A lone tryptophan near the N terminus is the most distinctive residue of the site considered here, a patch of helices and loops on a HEPN domain-containing protein from Actinomycetes. The binder is a 71-residue minibinder. All structures and binding outcomes below are computed, and none is an experimental measurement.

Target sequence: MTWEQGQATIEQLLHRGELETVTAQPEFAERSSELCETHIVAARMIVGEDPVGALALAYDAARKVFTSLLLAQGIRPTRSGGHIAVTEAASAQLDPPNRIGRQVDRPRRARNDNEYPSVDTPSATADDARDAIAVAQEAVRAARLVLPHLTPF

Starting binder sequence: MSDETKEEKARAFFRENRGAIKLLFRMFFPDEAAAFGDDDDDDEDEYFSSPKFRELLYRLLSSQMRREAEQ

Each variant changes the reference, meaning the best binder so far, and is compared with it. The first reference is the starting design, which cannot be placed on the target with confidence.

## Variant 1: Leu24→Tyr

Leu24, in the binder's first helix, has no reliable contacts to begin with. With tyrosine there, the design is predicted to bind more weakly. Its placement is also uncertain, so contacts cannot explain the result.

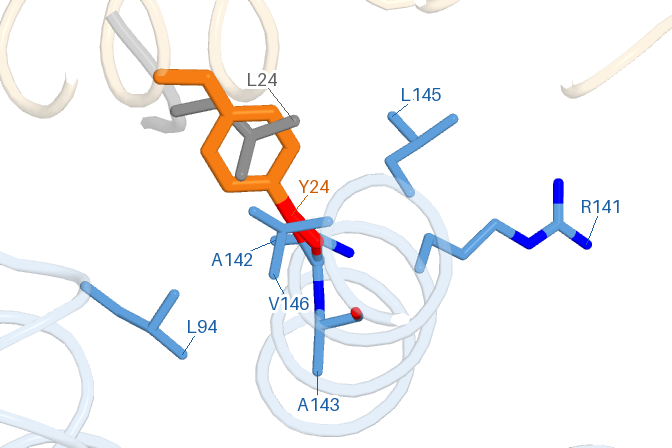
Leu24→Tyr, with the old side chain in gray, the new one in orange, and target Leu94, Arg141, Ala142, Ala143, Leu145 and Val146 in blue. Dashes in these pictures mark polar contacts in a single prediction; only those that persist from model to model count as bonds in the text.

## Variant 2: Leu23→Glu

The neighboring binder residue, Leu23, whose partners are likewise undefined, becomes an acid. This variant is predicted to bind more weakly. No dependable binding mode emerges to suggest why, and the starting design remains the reference.

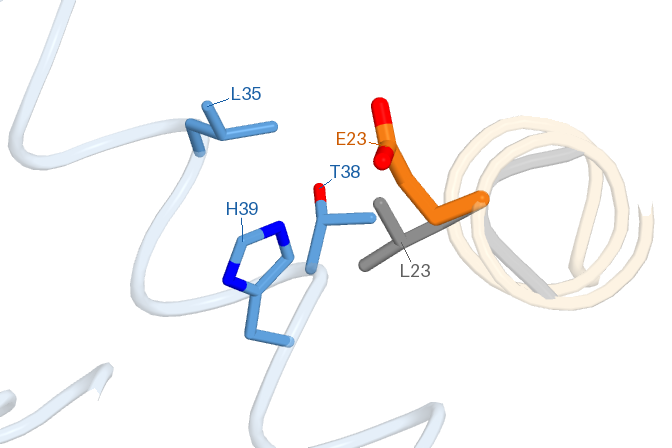
Leu23→Glu near target Leu35, Thr38 and His39, with the old binder superimposed on the new pose.

## Variant 3: Phe28→Met/Leu56→Ile

Two hydrophobic binder residues without assignable contacts change shape, Phe28 in helix 1 and Leu56 in helix 4. Weaker binding is predicted. The complex remains ill defined, and the effects of the two changes cannot be separated.

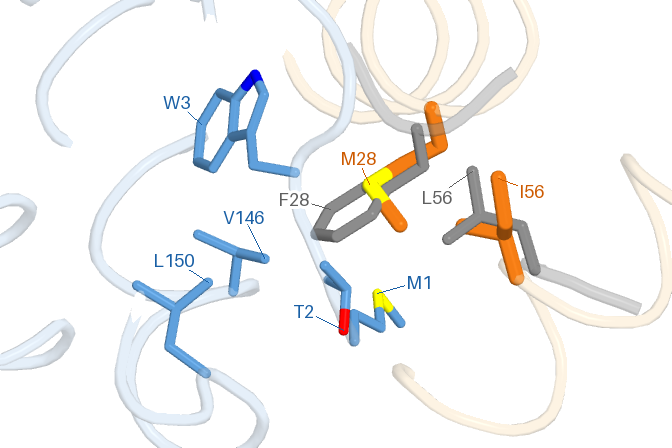
Phe28→Met/Leu56→Ile with target Met1, Thr2, Trp3, Val146 and Leu150.

## Variant 4: Ala20→Met

Ala20 in helix 1, also without known partners, gives way to a long, flexible side chain. The variant is predicted to bind more tightly and becomes the reference. The binder now has a definite placement, with its Met20 lying against target Arg141, Ala142 and Leu145. Methionine probably reaches nonpolar surface on this target helix that a methyl group cannot cover.

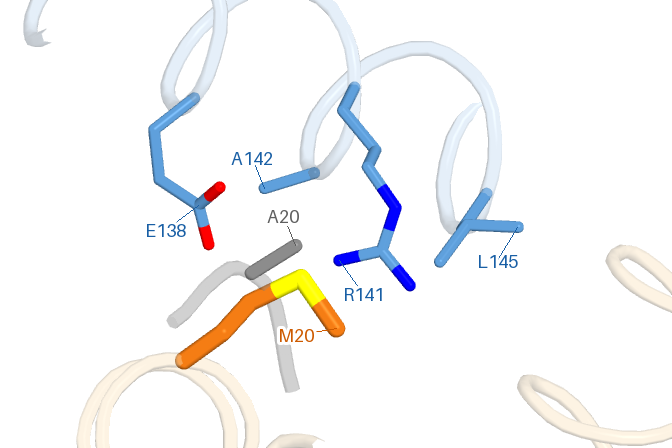
Ala20→Met beside target Glu138, Arg141, Ala142 and Leu145.

## Variant 5: Asp31→Pro/Ser62→Ala

Neither Asp31 in binder helix 2 nor Ser62 in helix 4 touches the target consistently. With both replaced, the design is predicted to bind much more weakly, and its placement becomes uncertain. Direct contacts do not account for this. Proline may distort the local backbone, but that change is not tested alone.

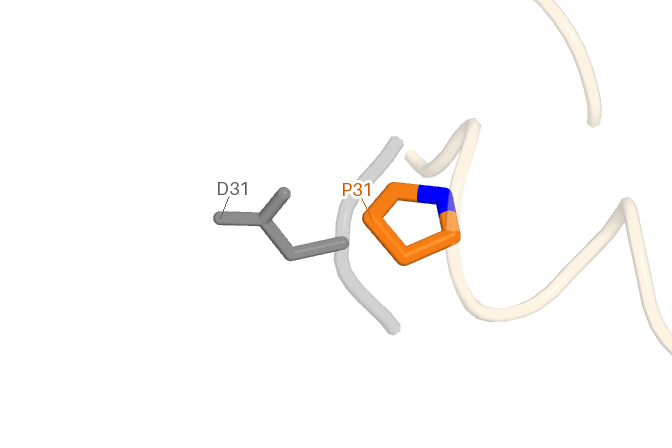
Asp31→Pro, with no target residue near enough to be drawn.

## Variant 6: Arg26→Tyr/Phe29→Leu

Binder Arg26 in helix 1 grazes target Gln5, Pro97 and Asn98, while binder Phe29, in the following loop, rests on target Met1. The prediction is for much weaker binding, with no reliable placement. Losing either a flexible hydrogen-bond donor or the ring against the methionine could be responsible.

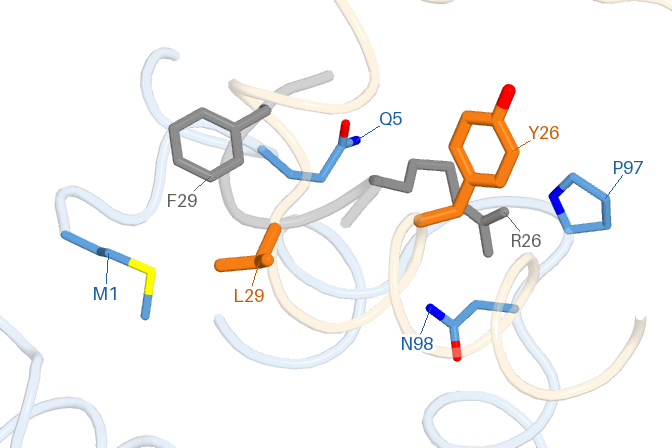
Arg26→Tyr/Phe29→Leu superimposed on the earlier design's pose, with target Met1, Gln5, Pro97 and Asn98.

## Variant 7: Met20→Val/Ser63→Asn

Binder Met20 covers target Arg141, Ala142 and Leu145. Ser63, in binder helix 4, sits against target Leu145 and hydrogen-bonds to its backbone and to target His149. The double variant is predicted to bind much more weakly and no longer docks convincingly. Valine may be too short, asparagine too large, or both.

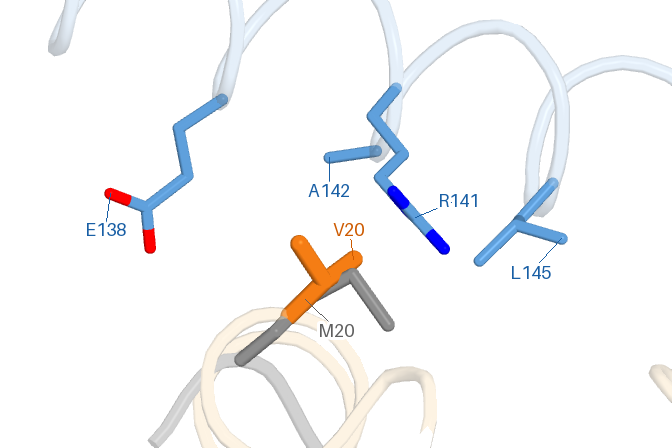
Met20→Val with target Glu138, Arg141, Ala142 and Leu145.

## Variant 8: Leu56→Phe

An aromatic ring replaces Leu56 in helix 4, which contacts target Met1. The variant is predicted to bind about as tightly as the reference, which is retained. Phenylalanine meets the same methionine, suggesting that the extra bulk fits but adds little.

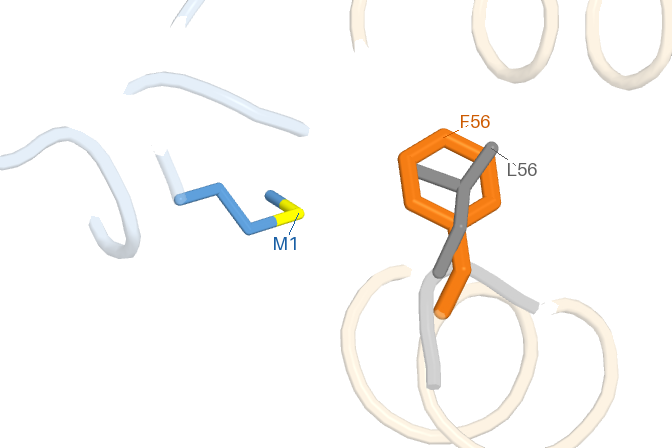
Leu56→Phe next to target Met1.

## Variant 9: Ser63→Gly

This change removes the binder side chain that hydrogen-bonds to target His149 and the backbone of target Leu145. Binding is predicted to be much weaker, and the placement is no longer clear. The small hydroxyl probably helps fix helix 4 against the target, although glycine may also destabilize that helix.

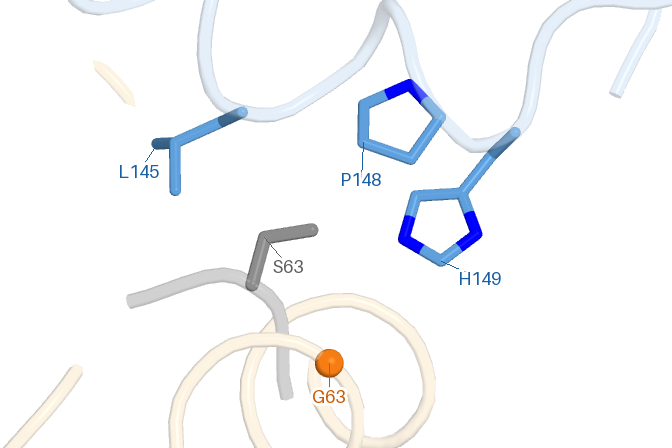
Ser63→Gly with target Leu145, Pro148 and His149.

## Variant 10: Gln64→Glu

Gln64 in helix 4, in light contact with target Arg141 and Leu145, becomes an acid of similar shape. The resulting design is predicted to bind much more weakly and has no trustworthy placement. A nearby arginine might seem to favor glutamate, so the contacts offer no simple explanation. One possibility is the cost of stripping water from a charge beside the leucine.

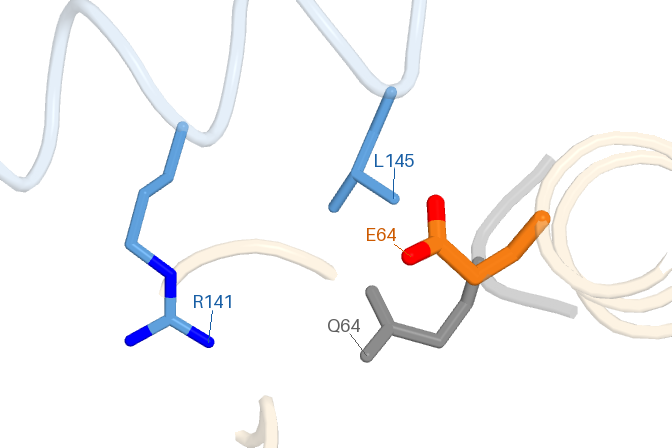
Gln64→Glu beside target Arg141 and Leu145.

## Variant 11: Asp38→Ile/Arg59→Leu

Asp38 lies in a binder loop with no lasting target contact. Arg59, in binder helix 4, lies against target Met1 and His149, and its backbone hydrogen-bonds to the histidine. Changing both gives a design predicted to bind much more weakly, without a defined pose. The arginine is the likelier cause given its contacts, though this pair does not isolate it.

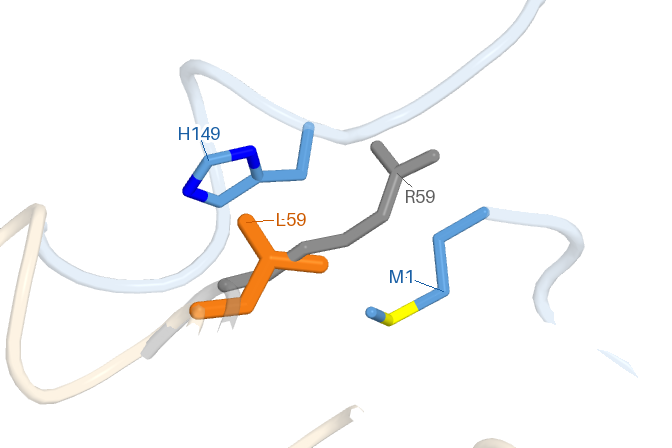
Arg59→Leu with target Met1 and His149.

## Variant 12: Met20→Glu

Glutamate replaces the binder methionine that rests on target Arg141, Ala142 and Leu145. This variant is predicted to bind much more weakly and cannot be placed reliably. Together with the alanine and valine designs, it suggests that the position needs both reach and nonpolar character, despite the neighboring positive charge.

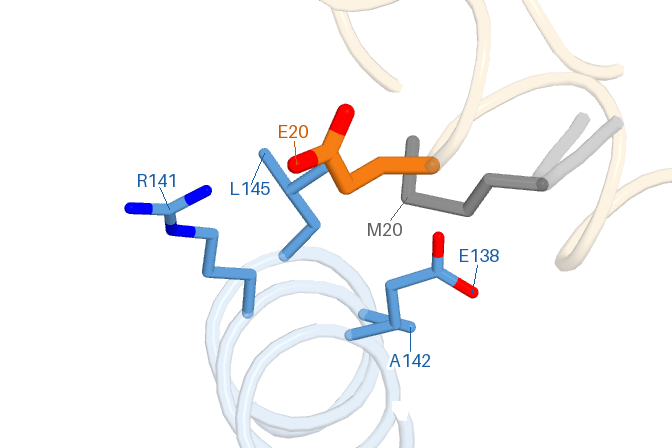
Met20→Glu with target Glu138, Arg141, Ala142 and Leu145.

## Variant 13: Leu23→Lys/Glu46→Ala

Leu23 in binder helix 1 and Glu46 in helix 3 both lack persistent target contacts. The variant is predicted to bind more tightly, and both changes join Met20 in the reference. Binder Lys23 now brushes target Glu138, while binder Ala46 still has no steady partner. Charge attraction is a plausible reason, consistent with the earlier result for glutamate at position 23, but neither change can be credited alone.

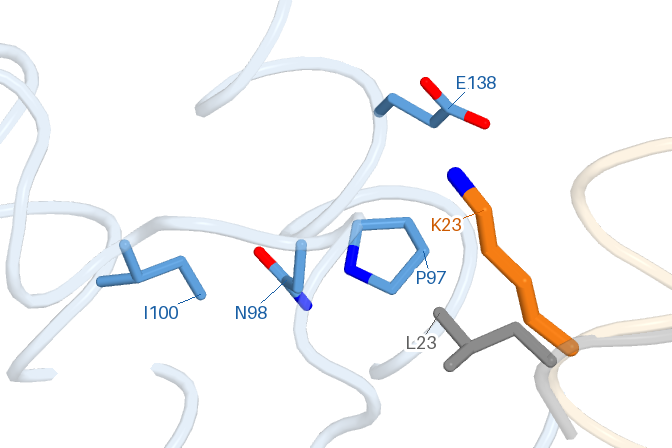
Leu23→Lys with target Pro97, Asn98, Ile100 and Glu138.

## Variant 14: Arg59→Thr

Binder Arg59, which touches target Met1 and His149 and makes a backbone hydrogen bond to the latter, now changes alone. With threonine, the design is predicted to bind more weakly. Both packing contacts survive, but the hydrogen bond is lost, as are the bond from binder Ser63 to target His149 and the contact of binder Leu60 with target Val146. A short, branched residue may alter how helix 4 sits.

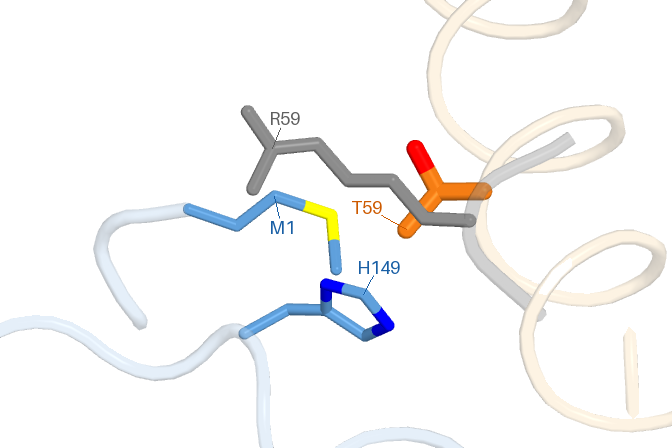
Arg59→Thr beside target Met1 and His149.

## Variant 15: Thr5→Glu/Gln64→Glu

Glutamate replaces both Thr5, which has no regular target contact from binder helix 1, and Gln64, which skims target Arg141 and Leu145. Much weaker binding is predicted, and the pose becomes uncertain. Gln64→Glu alone has a similar effect in variant 10, so it probably suffices here.

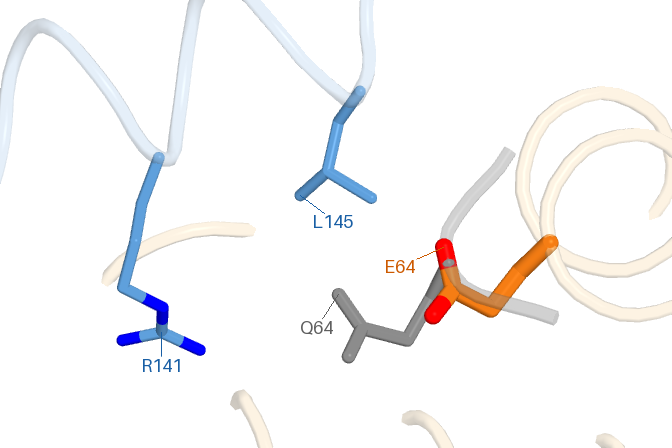
Gln64→Glu with target Arg141 and Leu145.

## Variant 16: Phe13→Leu

Phe13 in helix 1 makes only marginal contact with target Arg141 and Leu145. The leucine variant is predicted to bind more weakly. The smaller residue keeps no steady contact, binder Met20 loses target Leu145, and binder Leu60 loses target Val146. The ring may therefore brace the residues that form the interface.

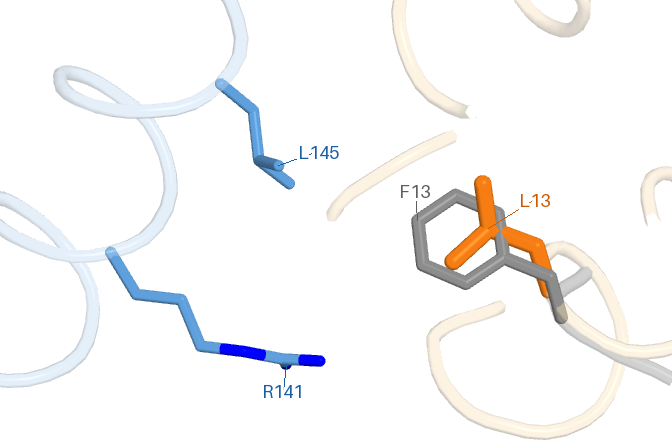
Phe13→Leu near target Arg141 and Leu145.

## Variant 17: Met27→Arg

Met27, late in binder helix 1, lies against target Trp3 and Leu94 and shares main-chain hydrogen bonds with target Glu4 and Gln5. With arginine, the design is predicted to bind much more tightly and becomes the reference.

Arg27 keeps those contacts, leans on target Gln5 and adds a hydrogen bond to the backbone of target Leu94. Binder Arg26 gains hydrogen bonds to target Gln5 and the Asp95 backbone, and settles against target Pro96, although binder Leu60 loses target Val146. Arginine's aliphatic stem probably preserves methionine's packing while its polar tip secures the target loop.

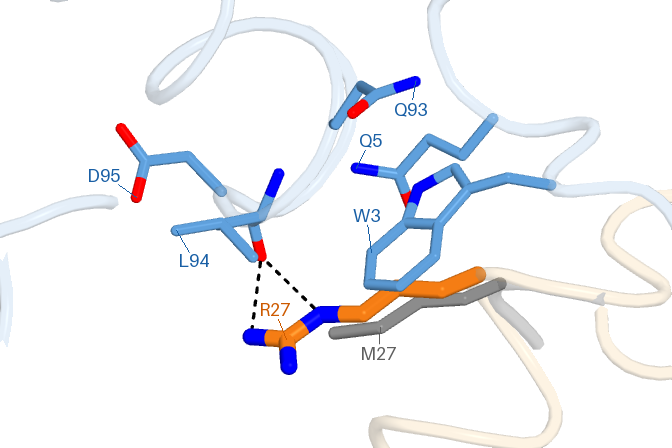
Met27→Arg among target Trp3, Gln5, Gln93, Leu94 and Asp95.

## The final design

Variant 17 is the best design overall. It carries Ala20→Met/Leu23→Lys/Met27→Arg/Glu46→Ala, has a confidently modelled interface, and is predicted to bind much more tightly than the start.

Final binder sequence: MSDETKEEKARAFFRENRGMIKKLFRRFFPDEAAAFGDDDDDDEDAYFSSPKFRELLYRLLSSQMRREAEQ

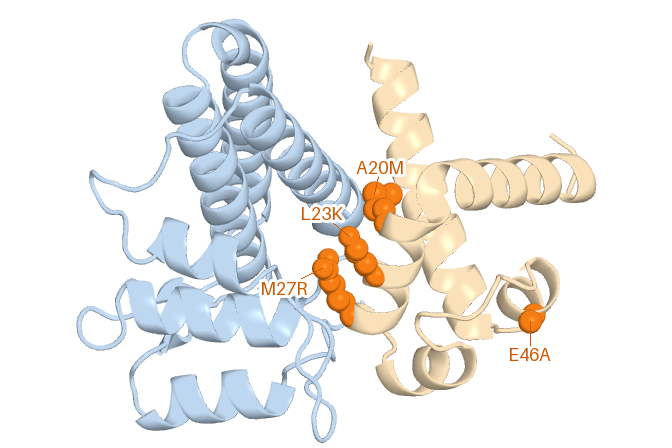
The final complex, with the target in pale blue, the binder in pale orange, and side chains that differ from the start as orange spheres.

## What the target wants from a binder

Along the target helix bearing Glu138, Ala142 and Leu145, the predictions favor nonpolar packing with polar partners at the edge. Binder position 20 does best with a long hydrophobic side chain, accompanied by binder Leu24 and Leu60 and apparently supported by Phe13. In the final model, binder Lys23 forms a salt bridge with target Glu138, and the binder's neutral amides Asn17 and Gln64 hydrogen-bond to target Arg141.

Around target Trp3 and Leu94, the predictions favor arginine at binder position 27, where it both packs and donates a hydrogen bond, with binder Arg26 engaging the adjoining target loop. Binder Phe28, Phe29 and Leu56 cover target Met1, and position 56 accepts phenylalanine too. Near target His149, the preferred binder residues are a long arginine at 59 and a small, hydrogen-bonding serine at 63.

The predictions argue against glutamate at binder positions 20, 23 and 64, and against smaller side chains at 13, 20, 59 and 63. They also favor caution at lightly contacting positions such as 13 and 64, where even conservative changes weaken modelled binding.